The target was a DUF6471 domain-containing protein from Acidovorax.

Target sequence: MNSGSDDVNALARDQVRRALTAAKNDKRWGWQEVSELLTELGIDQTPNNLTTKQSRGAFKASDFLLLLRSMGVTQLDLSTLEIPGLAPATRKVEANKKARLTKPG

Starting nanobody, numbered sequentially along its chain: QVQLVESGGGLVRTGGSLRLSCAASGSTSGLFFMKWYRQAPGLQREWIATIFRSGSLKYASSVEGRFTGSRENEETVYLYLNNLEPEDTAVYYCEVYILTTAEDYWGQGTQVTVSS

Predicted complex (target, then binder):
Amino acid sequence: MNSGSDDVNALARDQVRRALTAAKNDKRWGWQEVSELLTELGIDQTPNNLTTKQSRGAFKASDFLLLLRSMGVTQLDLSTLEIPGLAPATRKVEANKKARLTKPG
Amino acid sequence: QVQLVESGGGLVRTGGSLRLSCAASGSTSGLFFMKWYRQAPGLQREWIATIFRSGSLKYASSVEGRFTGSRENEETVYLYLNNLEPEDTAVYYCEVYILTTAEDYWGQGTQVTVSS
Repeated sequence: MNSGSDDVNALARDQVRRALTAAKNDKRWGWQEVSELLTELGIDQTPNNLTTKQSRGAFKASDFLLLLRSMGVTQLDLSTLEIPGLAPATRKVEANKKARLTKPG
Repeated sequence: QVQLVESGGGLVRTGGSLRLSCAASGSTSGLFFMKWYRQAPGLQREWIATIFRSGSLKYASSVEGRFTGSRENEETVYLYLNNLEPEDTAVYYCEVYILTTAEDYWGQGTQVTVSS
């Protein structure tokens, strides 16, 4: 079971890496900006520590969420994480039950 | 809402100097950094300098040694452009990031023209 567990963890770590890379690229930030941002949030991390965590996909979940939110990310799409043995990502339950809302103008 | 006004641009001869300023106003609490960029005609916008709220300063290698950033206060920064060359001709822009709203703001730019 270790091989399968390692594969799934690697997929999840890759998703973490891609999410932060996308947020950083959207802002055109480097790791200095991320380090300064964490300091403003009371979290001391050097740029070197951050590059190590990024390469491993190993941020604390709380730090990861704070970073994304502080860079303006309000949605994280988990459908792009394909987990072997789990049903493929599908259409979400029809949240369109609120479809009685008409589109503005 | 945050407004940015760049000023101090103008026409200057090769070897001359200018001081650009960027003043932010409005809802500026949470201002995280102020950055300078420039864009010459037909080229992509180029990052020049960053002034963080912490006081940290960073410069692009293309201007290090000639350009100096400084901070007047939390809402106003300067960029001192020294030993100007025709290649420095561009519109210079300021960007601020407000941490509390996670939003960027840009100024309209100030033109710097360096004649030979």

Every structure and every change in binding described here was computed, and none was measured.

## Phe52Ile

The predicted effect of Phe52Ile, in the binder's CDR2, was a loss of binding relative to the starting design. Phe52 had rested against Gln32, Glu33 and Glu36 on a helical stretch of the target, whereas the variant could not be placed with confidence. A flat ring may have covered the carbon stems of these polar side chains better than a short, branched group could. The starting design remained the template, the best design so far and the basis for the next swap.

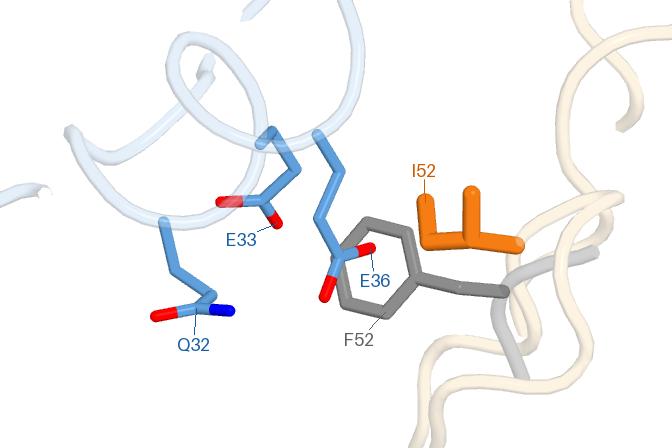
Phe52Ile beside target Gln32, Glu33 and Glu36, with the old side chain in gray, the new one in orange and the target's residues in blue. Each close-up shows one of several predicted models, with close polar atoms joined by dashes; some don't hold up in repeat predictions, and the text doesn't count them.

## Lys58Asp and Tyr97Lys

The variant combining Lys58Asp in CDR2 with Tyr97Lys in CDR3 was predicted to bind far less strongly than the template. Lys58 had lain against target Gln32, and Tyr97 against target Lys27 and Trp29. No reliable complex emerged. Trading an aromatic ring for a positive charge beside Lys27 was a plausible cause, although the swaps were not tested separately. Neither was kept.

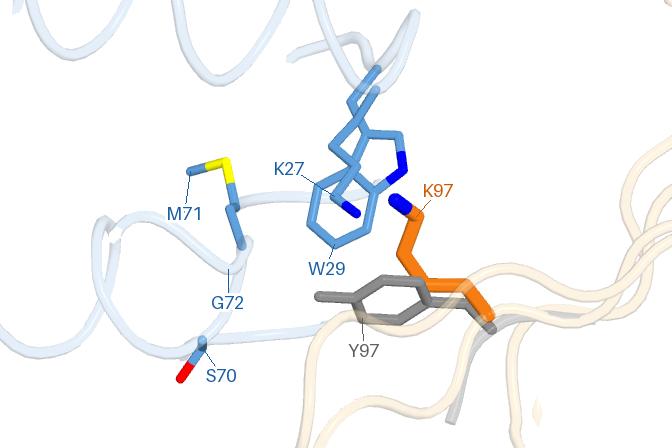
Tyr97Lys, laid onto the earlier design's pose, with target Lys27, Trp29, Ser70, Met71 and Gly72.

## Phe52Arg

As a variant of the template, Phe52Arg was a weaker predicted binder and was set aside. Arginine might have paired with target Glu33 or Glu36, both contacted by the original ring, but the variant's placement was uncertain. Together with the isoleucine result, this suggested that aromatic packing mattered more here than complementary charge.

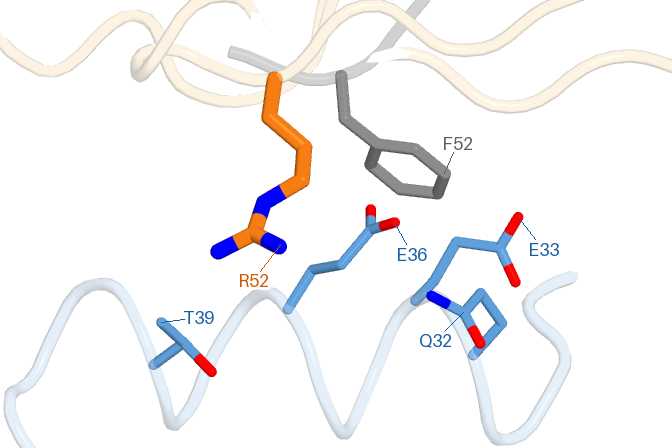
Phe52Arg with target Gln32, Glu33, Glu36 and Thr39.

## Phe32Leu and Ser56Arg

With Phe32Leu in CDR1 and Ser56Arg in CDR2, the binder's modelled hold on the target was stronger. Phe32 had touched target Trp29, Glu36, Leu37 and Glu40, of which the smaller leucine retained Leu37 and Glu40. Position 56 exchanged a hydrogen bond to target Glu36 for packing against Gln32.

Elsewhere, binder Lys35 gained a hydrogen bond to the backbone of target Arg28, and binder Ala102 met target Ser70. The benefit may therefore have involved a resettling of the interface, attributable to neither swap alone. Both entered the template.

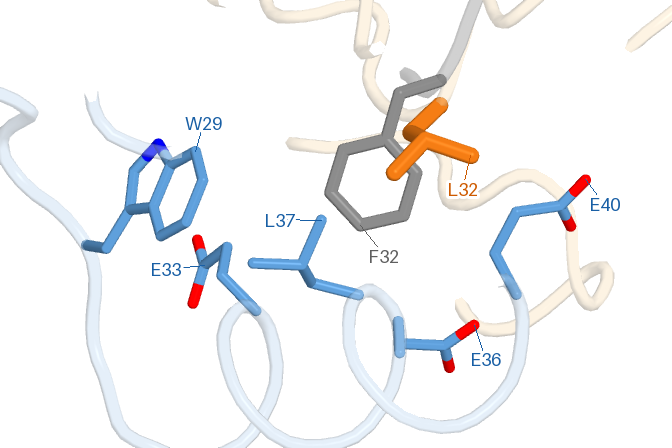
Phe32Leu among target Trp29, Glu33, Glu36, Leu37 and Glu40.

## Arg53His and Lys58Asp

The CDR2 variant carrying Arg53His and Lys58Asp was one to keep, with better predicted binding. Arg53 had formed a salt bridge with target Glu40, which histidine only grazed. Position 58 stayed peripheral, brushing target Glu33 as lysine and Gln32 as aspartate. These contacts did not explain why removing positive charge near an acidic surface should help. Both swaps were carried forward.

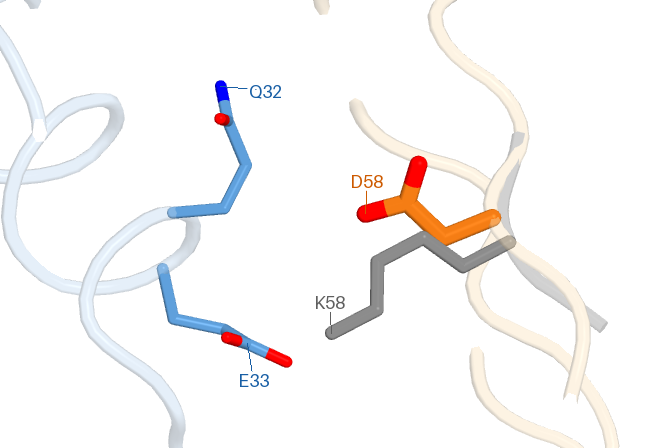
Lys58Asp near target Gln32 and Glu33.

## Lys35Arg and Tyr97Phe

The computed result for Lys35Arg in CDR1 with Tyr97Phe in CDR3 was a large loss of binding. Lys35 had packed against target Glu33 and formed a salt bridge with it. Tyr97 had contacted target Trp29 and Leu37 and hydrogen-bonded to the backbone of Ser70.

The variant had no dependable binding geometry and was discarded. Arginine preserved the charge but changed its reach and shape, while phenylalanine preserved the ring but lacked the hydroxyl. Either difference could have been responsible.

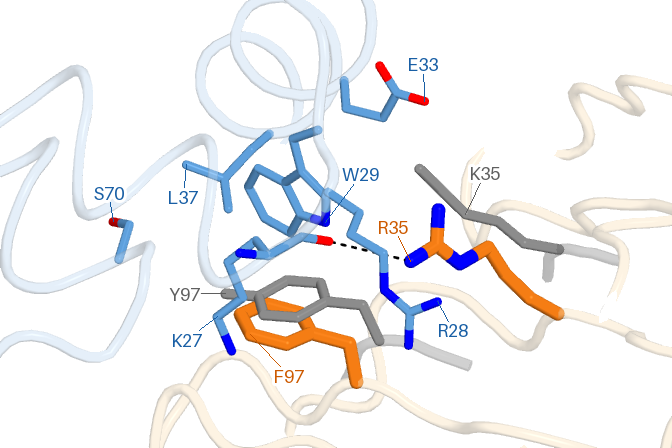
Tyr97Phe and Lys35Arg with target Lys27, Arg28, Trp29, Glu33, Leu37 and Ser70.

## Phe52Tyr

The Phe52Tyr variant appeared, in the prediction, to bind more strongly than the template. Tyrosine covered the same target residues as phenylalanine: Gln32, Glu33 and Glu36. In CDR3, Tyr97 gained contact with target Lys27, while Leu99 lost contact with target Glu40. A ring with a polar edge may have suited this polar surface, although no hydrogen bond was identified for the added hydroxyl. Tyr52 joined the template.

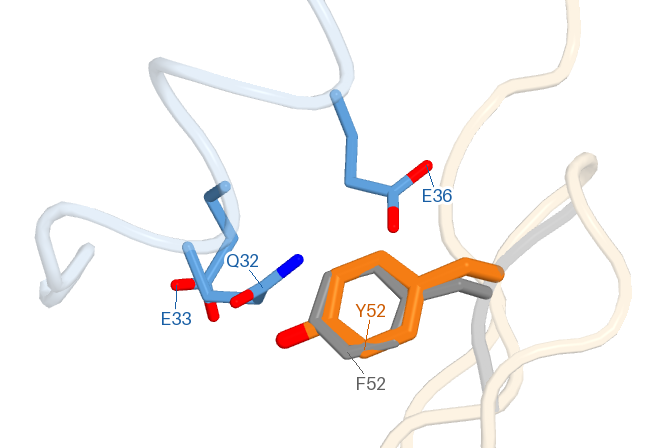
Phe52Tyr with target Gln32, Glu33 and Glu36.

## His53Arg and Ala102Asp

Relative to the template, the variant with His53Arg in CDR2 and Ala102Asp in CDR3 was a weaker predicted binder. His53, which by now packed against target Glu40 and hydrogen-bonded to it, gave way to an arginine salt bridge. Ala102 had touched target Ser70 and made a backbone hydrogen bond to Lys27; aspartate formed a salt bridge with that lysine instead.

Binder Arg56 gained a hydrogen bond to target Gln32, but binder Asp104 lost its own bridge to Lys27, Tyr97 its bond to the Ser70 backbone, and Phe33 its contact with target Glu36. The new ion pairs apparently did not repay these losses, and the template stood.

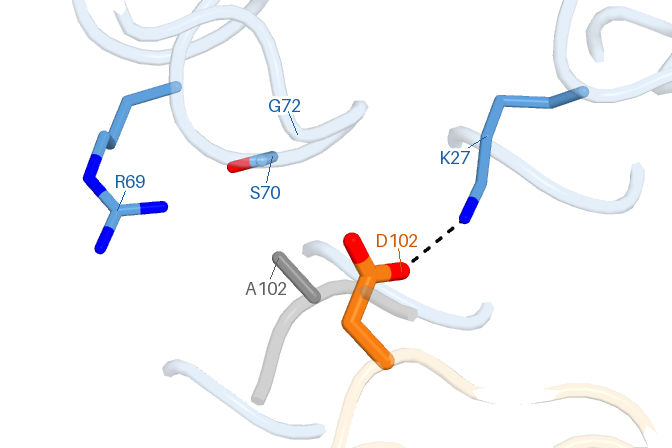
Ala102Asp with target Lys27, Arg69, Ser70 and Gly72.

## Leu99Ile and Asp104Ser

In the CDR3 variant with Leu99Ile and Asp104Ser, the binder's predicted grip was firmer. Leu99 had contacted target Leu37, and isoleucine reached Glu40 as well. Ser104 gave up the salt bridge to target Lys27 and found no lasting partner.

Binder Leu32 shifted from target Glu40 to Trp29 and Glu36, while binder Phe33 and Ala102 lost their packing against target Glu36 and Ser70, respectively. Branching closer to the backbone at position 99 may have improved the fit, though the two swaps could not be disentangled. Both passed into the template.

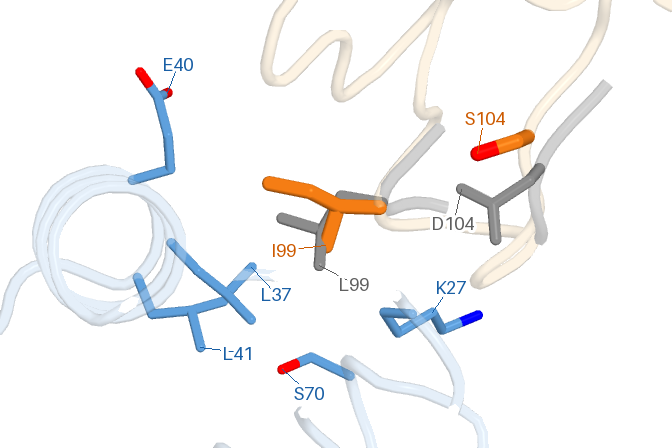
Leu99Ile and Asp104Ser with target Lys27, Leu37, Glu40, Leu41 and Ser70.

## Arg56Ser and Ile99Leu

The variant with Arg56Ser and Ile99Leu, restoring two starting residues, was dropped because its predicted binding was far worse. Serine only skimmed target Gln32, where arginine had packed, and leucine kept target Leu37 but lost Glu40. Binder Leu32 moved from target Trp29 and Glu36 back to Glu40, binder Phe33 regained Glu36, and His53 stopped packing against Glu40. At least one of Arg56 and Ile99 thus appeared important to the fit.

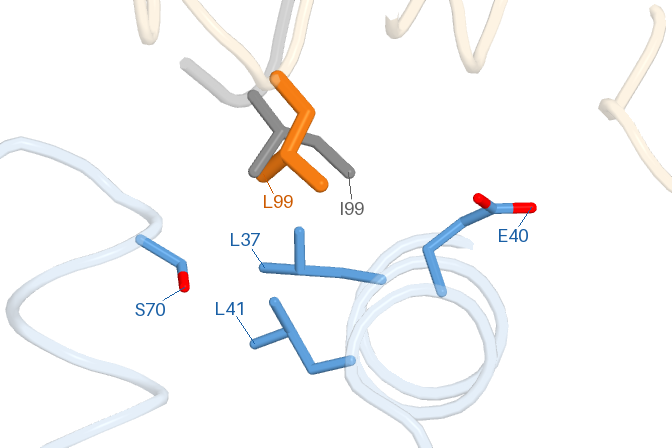
Ile99Leu with target Leu37, Glu40, Leu41 and Ser70.

## Phe33Tyr and Ala102Gly

The prediction for Phe33Tyr in CDR1 with Ala102Gly in CDR3 was a large loss of binding. Phe33 had lain against target Trp29 and Glu33, and the Ala102 backbone had bonded to target Lys27. The variant could not be positioned reliably and was not retained. An added hydroxyl might have been hard to accommodate, or glycine might have loosened the loop.

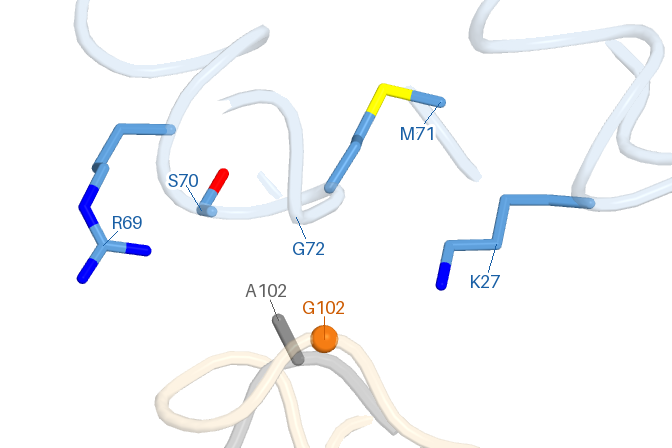
Ala102Gly, superimposed on the earlier design's pose, with target Lys27, Arg69, Ser70, Met71 and Gly72.

## Ile99Asn and Ala102Gly

The variant pairing Ile99Asn with Ala102Gly was expected to bind much less strongly than the template. Asparagine still met target Leu37 but no longer Glu40, while glycine preserved the backbone bond to target Lys27.

Binder Leu32 traded target Trp29 for Glu40, and binder Phe33 gained Glu36, but Lys35 and His53 lost their packing against target Glu33 and Glu40, respectively. A polar amide was probably a poor neighbor for Leu37, yet the glycine could equally have caused the loss. The template was unchanged.

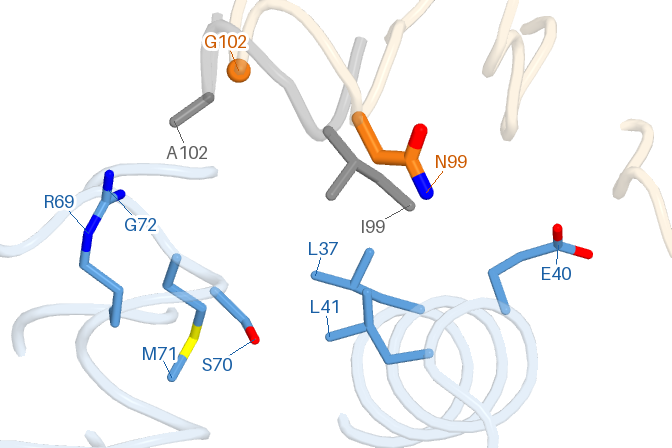
Ile99Asn and Ala102Gly with target residues including Leu37, Glu40, Leu41 and Ser70.

## Leu32Lys

As a single swap in the template's CDR1, Leu32Lys gave a far weaker predicted binder and was rejected. Leucine had nestled against target Trp29, Glu36 and Leu37; with lysine, no convincing complex was found. Despite the nearby glutamates, placing a charged amine against tryptophan and leucine probably cost too much in lost hydration.

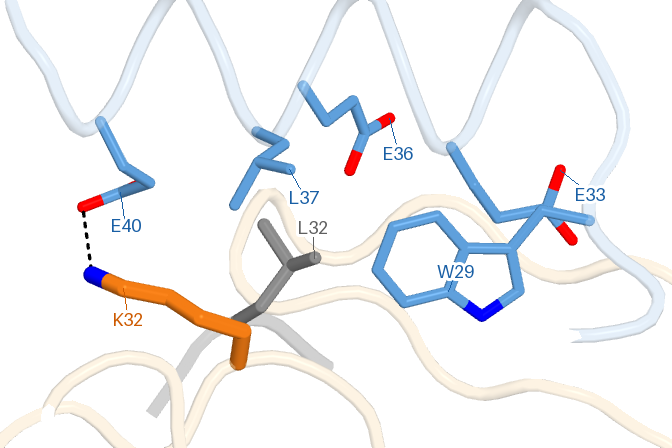
Leu32Lys among target Trp29, Glu33, Glu36, Leu37 and Glu40.

## Ala102Gly

With Ala102Gly alone, the binder's computed hold was far weaker. The backbone bond to target Lys27 survived, and binder Ile99 gained contact with target Leu41. However, binder Leu32 slid from target Trp29 and Glu36 to Glu40, and His53 lost its hydrogen bond to that glutamate.

Alanine was retained. Its methyl group may have restrained CDR3 in a shape that supported the other loops. This swap could also have accounted for both earlier losses involving it, leaving the effects of Phe33Tyr and Ile99Asn unresolved.

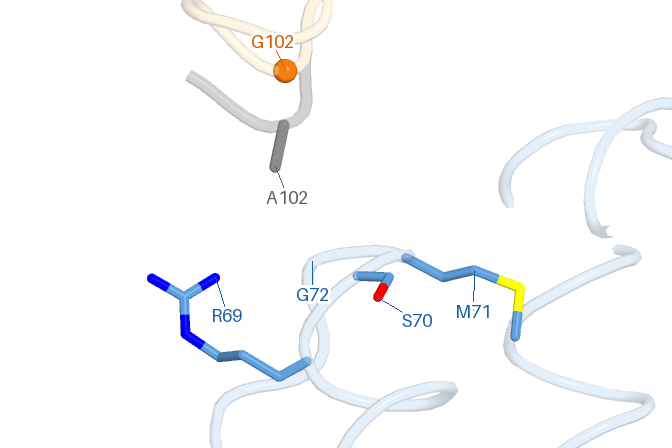
Ala102Gly with target Arg69, Ser70, Met71 and Gly72.

## Tyr52Leu and Asp58Gly

The CDR2 variant with Tyr52Leu and Asp58Gly was one to discard, with much poorer predicted binding. Leucine kept target Gln32 and Glu36 but lost Glu33, and glycine gave up a glancing contact with Gln32. The backbones of binder His53 and Ser54 gained hydrogen bonds to Glu36, as did Arg56 to Gln32, while Ala102 lost its bond to target Lys27. The result again fitted a preference for a ring at position 52, although flexibility from glycine may have contributed.

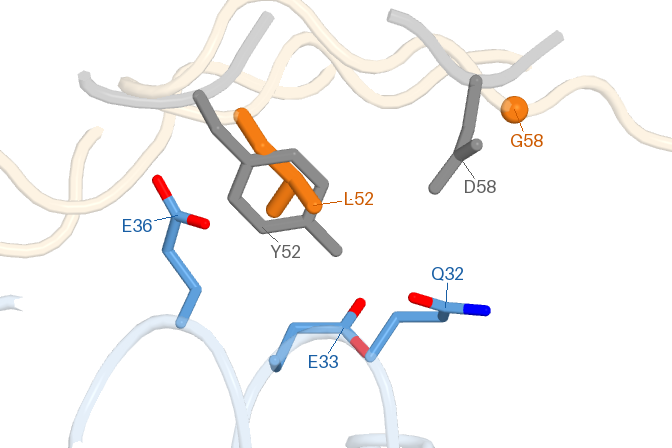
Tyr52Leu and Asp58Gly with target Gln32, Glu33 and Glu36.

## Phe33Ile and Ile99Gln

The computed verdict on Phe33Ile with Ile99Gln was a large loss of binding. Phe33 had covered target Trp29 and Glu33, and Ile99 target Leu37 and Glu40. The variant's position was too uncertain to assign new contacts. Removing a ring and introducing an amide may each have eroded the nonpolar packing, and neither swap was adopted.

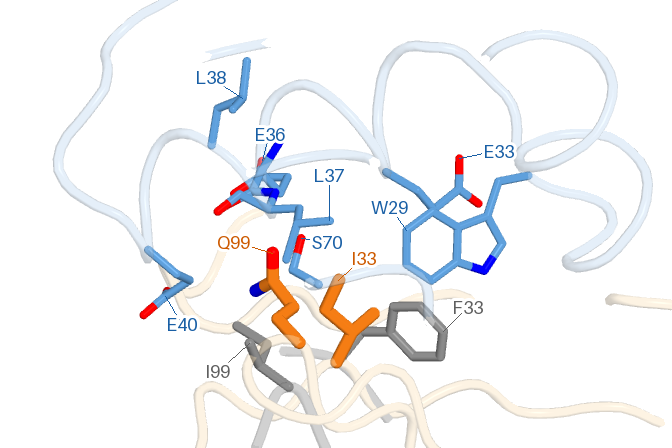
Ile99Gln and Phe33Ile, laid onto the earlier design's pose, with target residues including Trp29, Glu33, Leu37 and Glu40.

## Leu32Tyr

The Leu32Tyr variant was predicted to bind far less strongly than the template, which it did not replace. Leucine had fitted against target Trp29, Glu36 and Leu37, whereas tyrosine yielded no trustworthy arrangement. Phenylalanine had been accommodated here in the starting design, so the difficulty may have been the hydroxyl, or a lack of room for a ring after the intervening swaps.

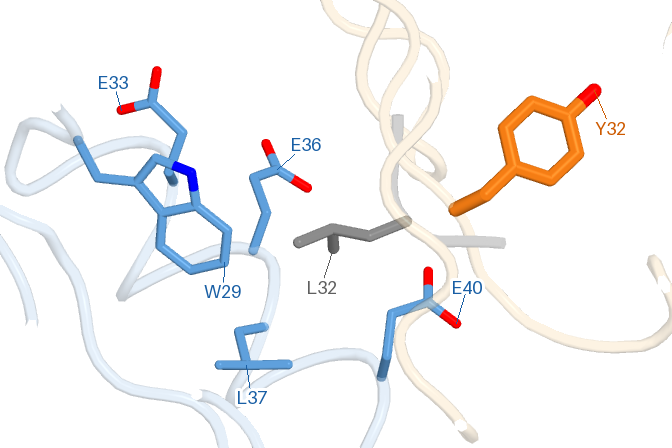
Leu32Tyr, superimposed on the earlier design's pose, with target Trp29, Glu33, Glu36, Leu37 and Glu40.

## What the predictions favored

The best design was the last template: QVQLVESGGGLVRTGGSLRLSCAASGSTSGLLFMKWYRQAPGLQREWIATIYHSGRLDYASSVEGRFTGSRENEETVYLYLNNLEPEDTAVYYCEVYIITTAESYWGQGTQVTVSS

It carried Phe32Leu, Phe52Tyr, Arg53His, Ser56Arg, Lys58Asp, Leu99Ile and Asp104Ser. Its interface was modelled with confidence, and its predicted binding was far better than that of the starting nanobody.

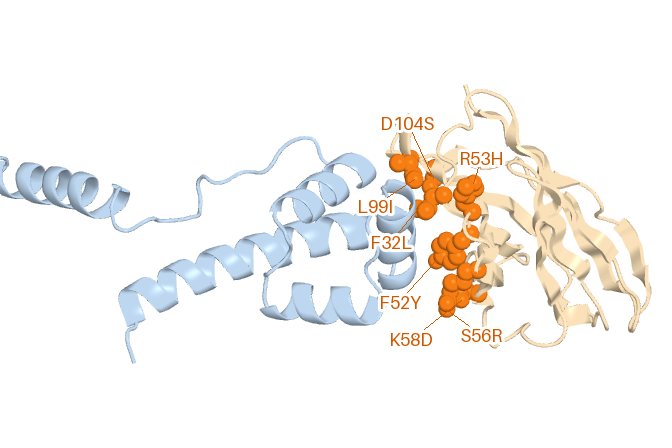
The final complex, with the target in pale blue, the binder in pale orange and the side chains that differ from the start as orange spheres.

The predictions favored close packing over target Trp29 and Leu37, supplied by the binder's aliphatic Leu32 and Ile99 and aromatic Phe33 and Tyr97. Position 52 did best with a ring, preferably tyrosine, across target Gln32, Glu33 and Glu36, with the long Arg56 also reaching Gln32. Polar links completed the site: a salt bridge from binder Lys35 to target Glu33, and hydrogen bonds joining binder His53 to Glu40, Ser54 to Glu36, Tyr97 to the Ser70 backbone, and the Ala102 backbone to Lys27.

The clearest things to avoid were lysine or tyrosine at binder position 32, isoleucine or arginine at 52, and glycine at 102. Changes at 33, 35 and 97 also fared badly, though they were tried only in paired swaps. Despite the target's acidic surface, the predictions appeared to reward side-chain fit and a restrained CDR3 more than additional salt bridges.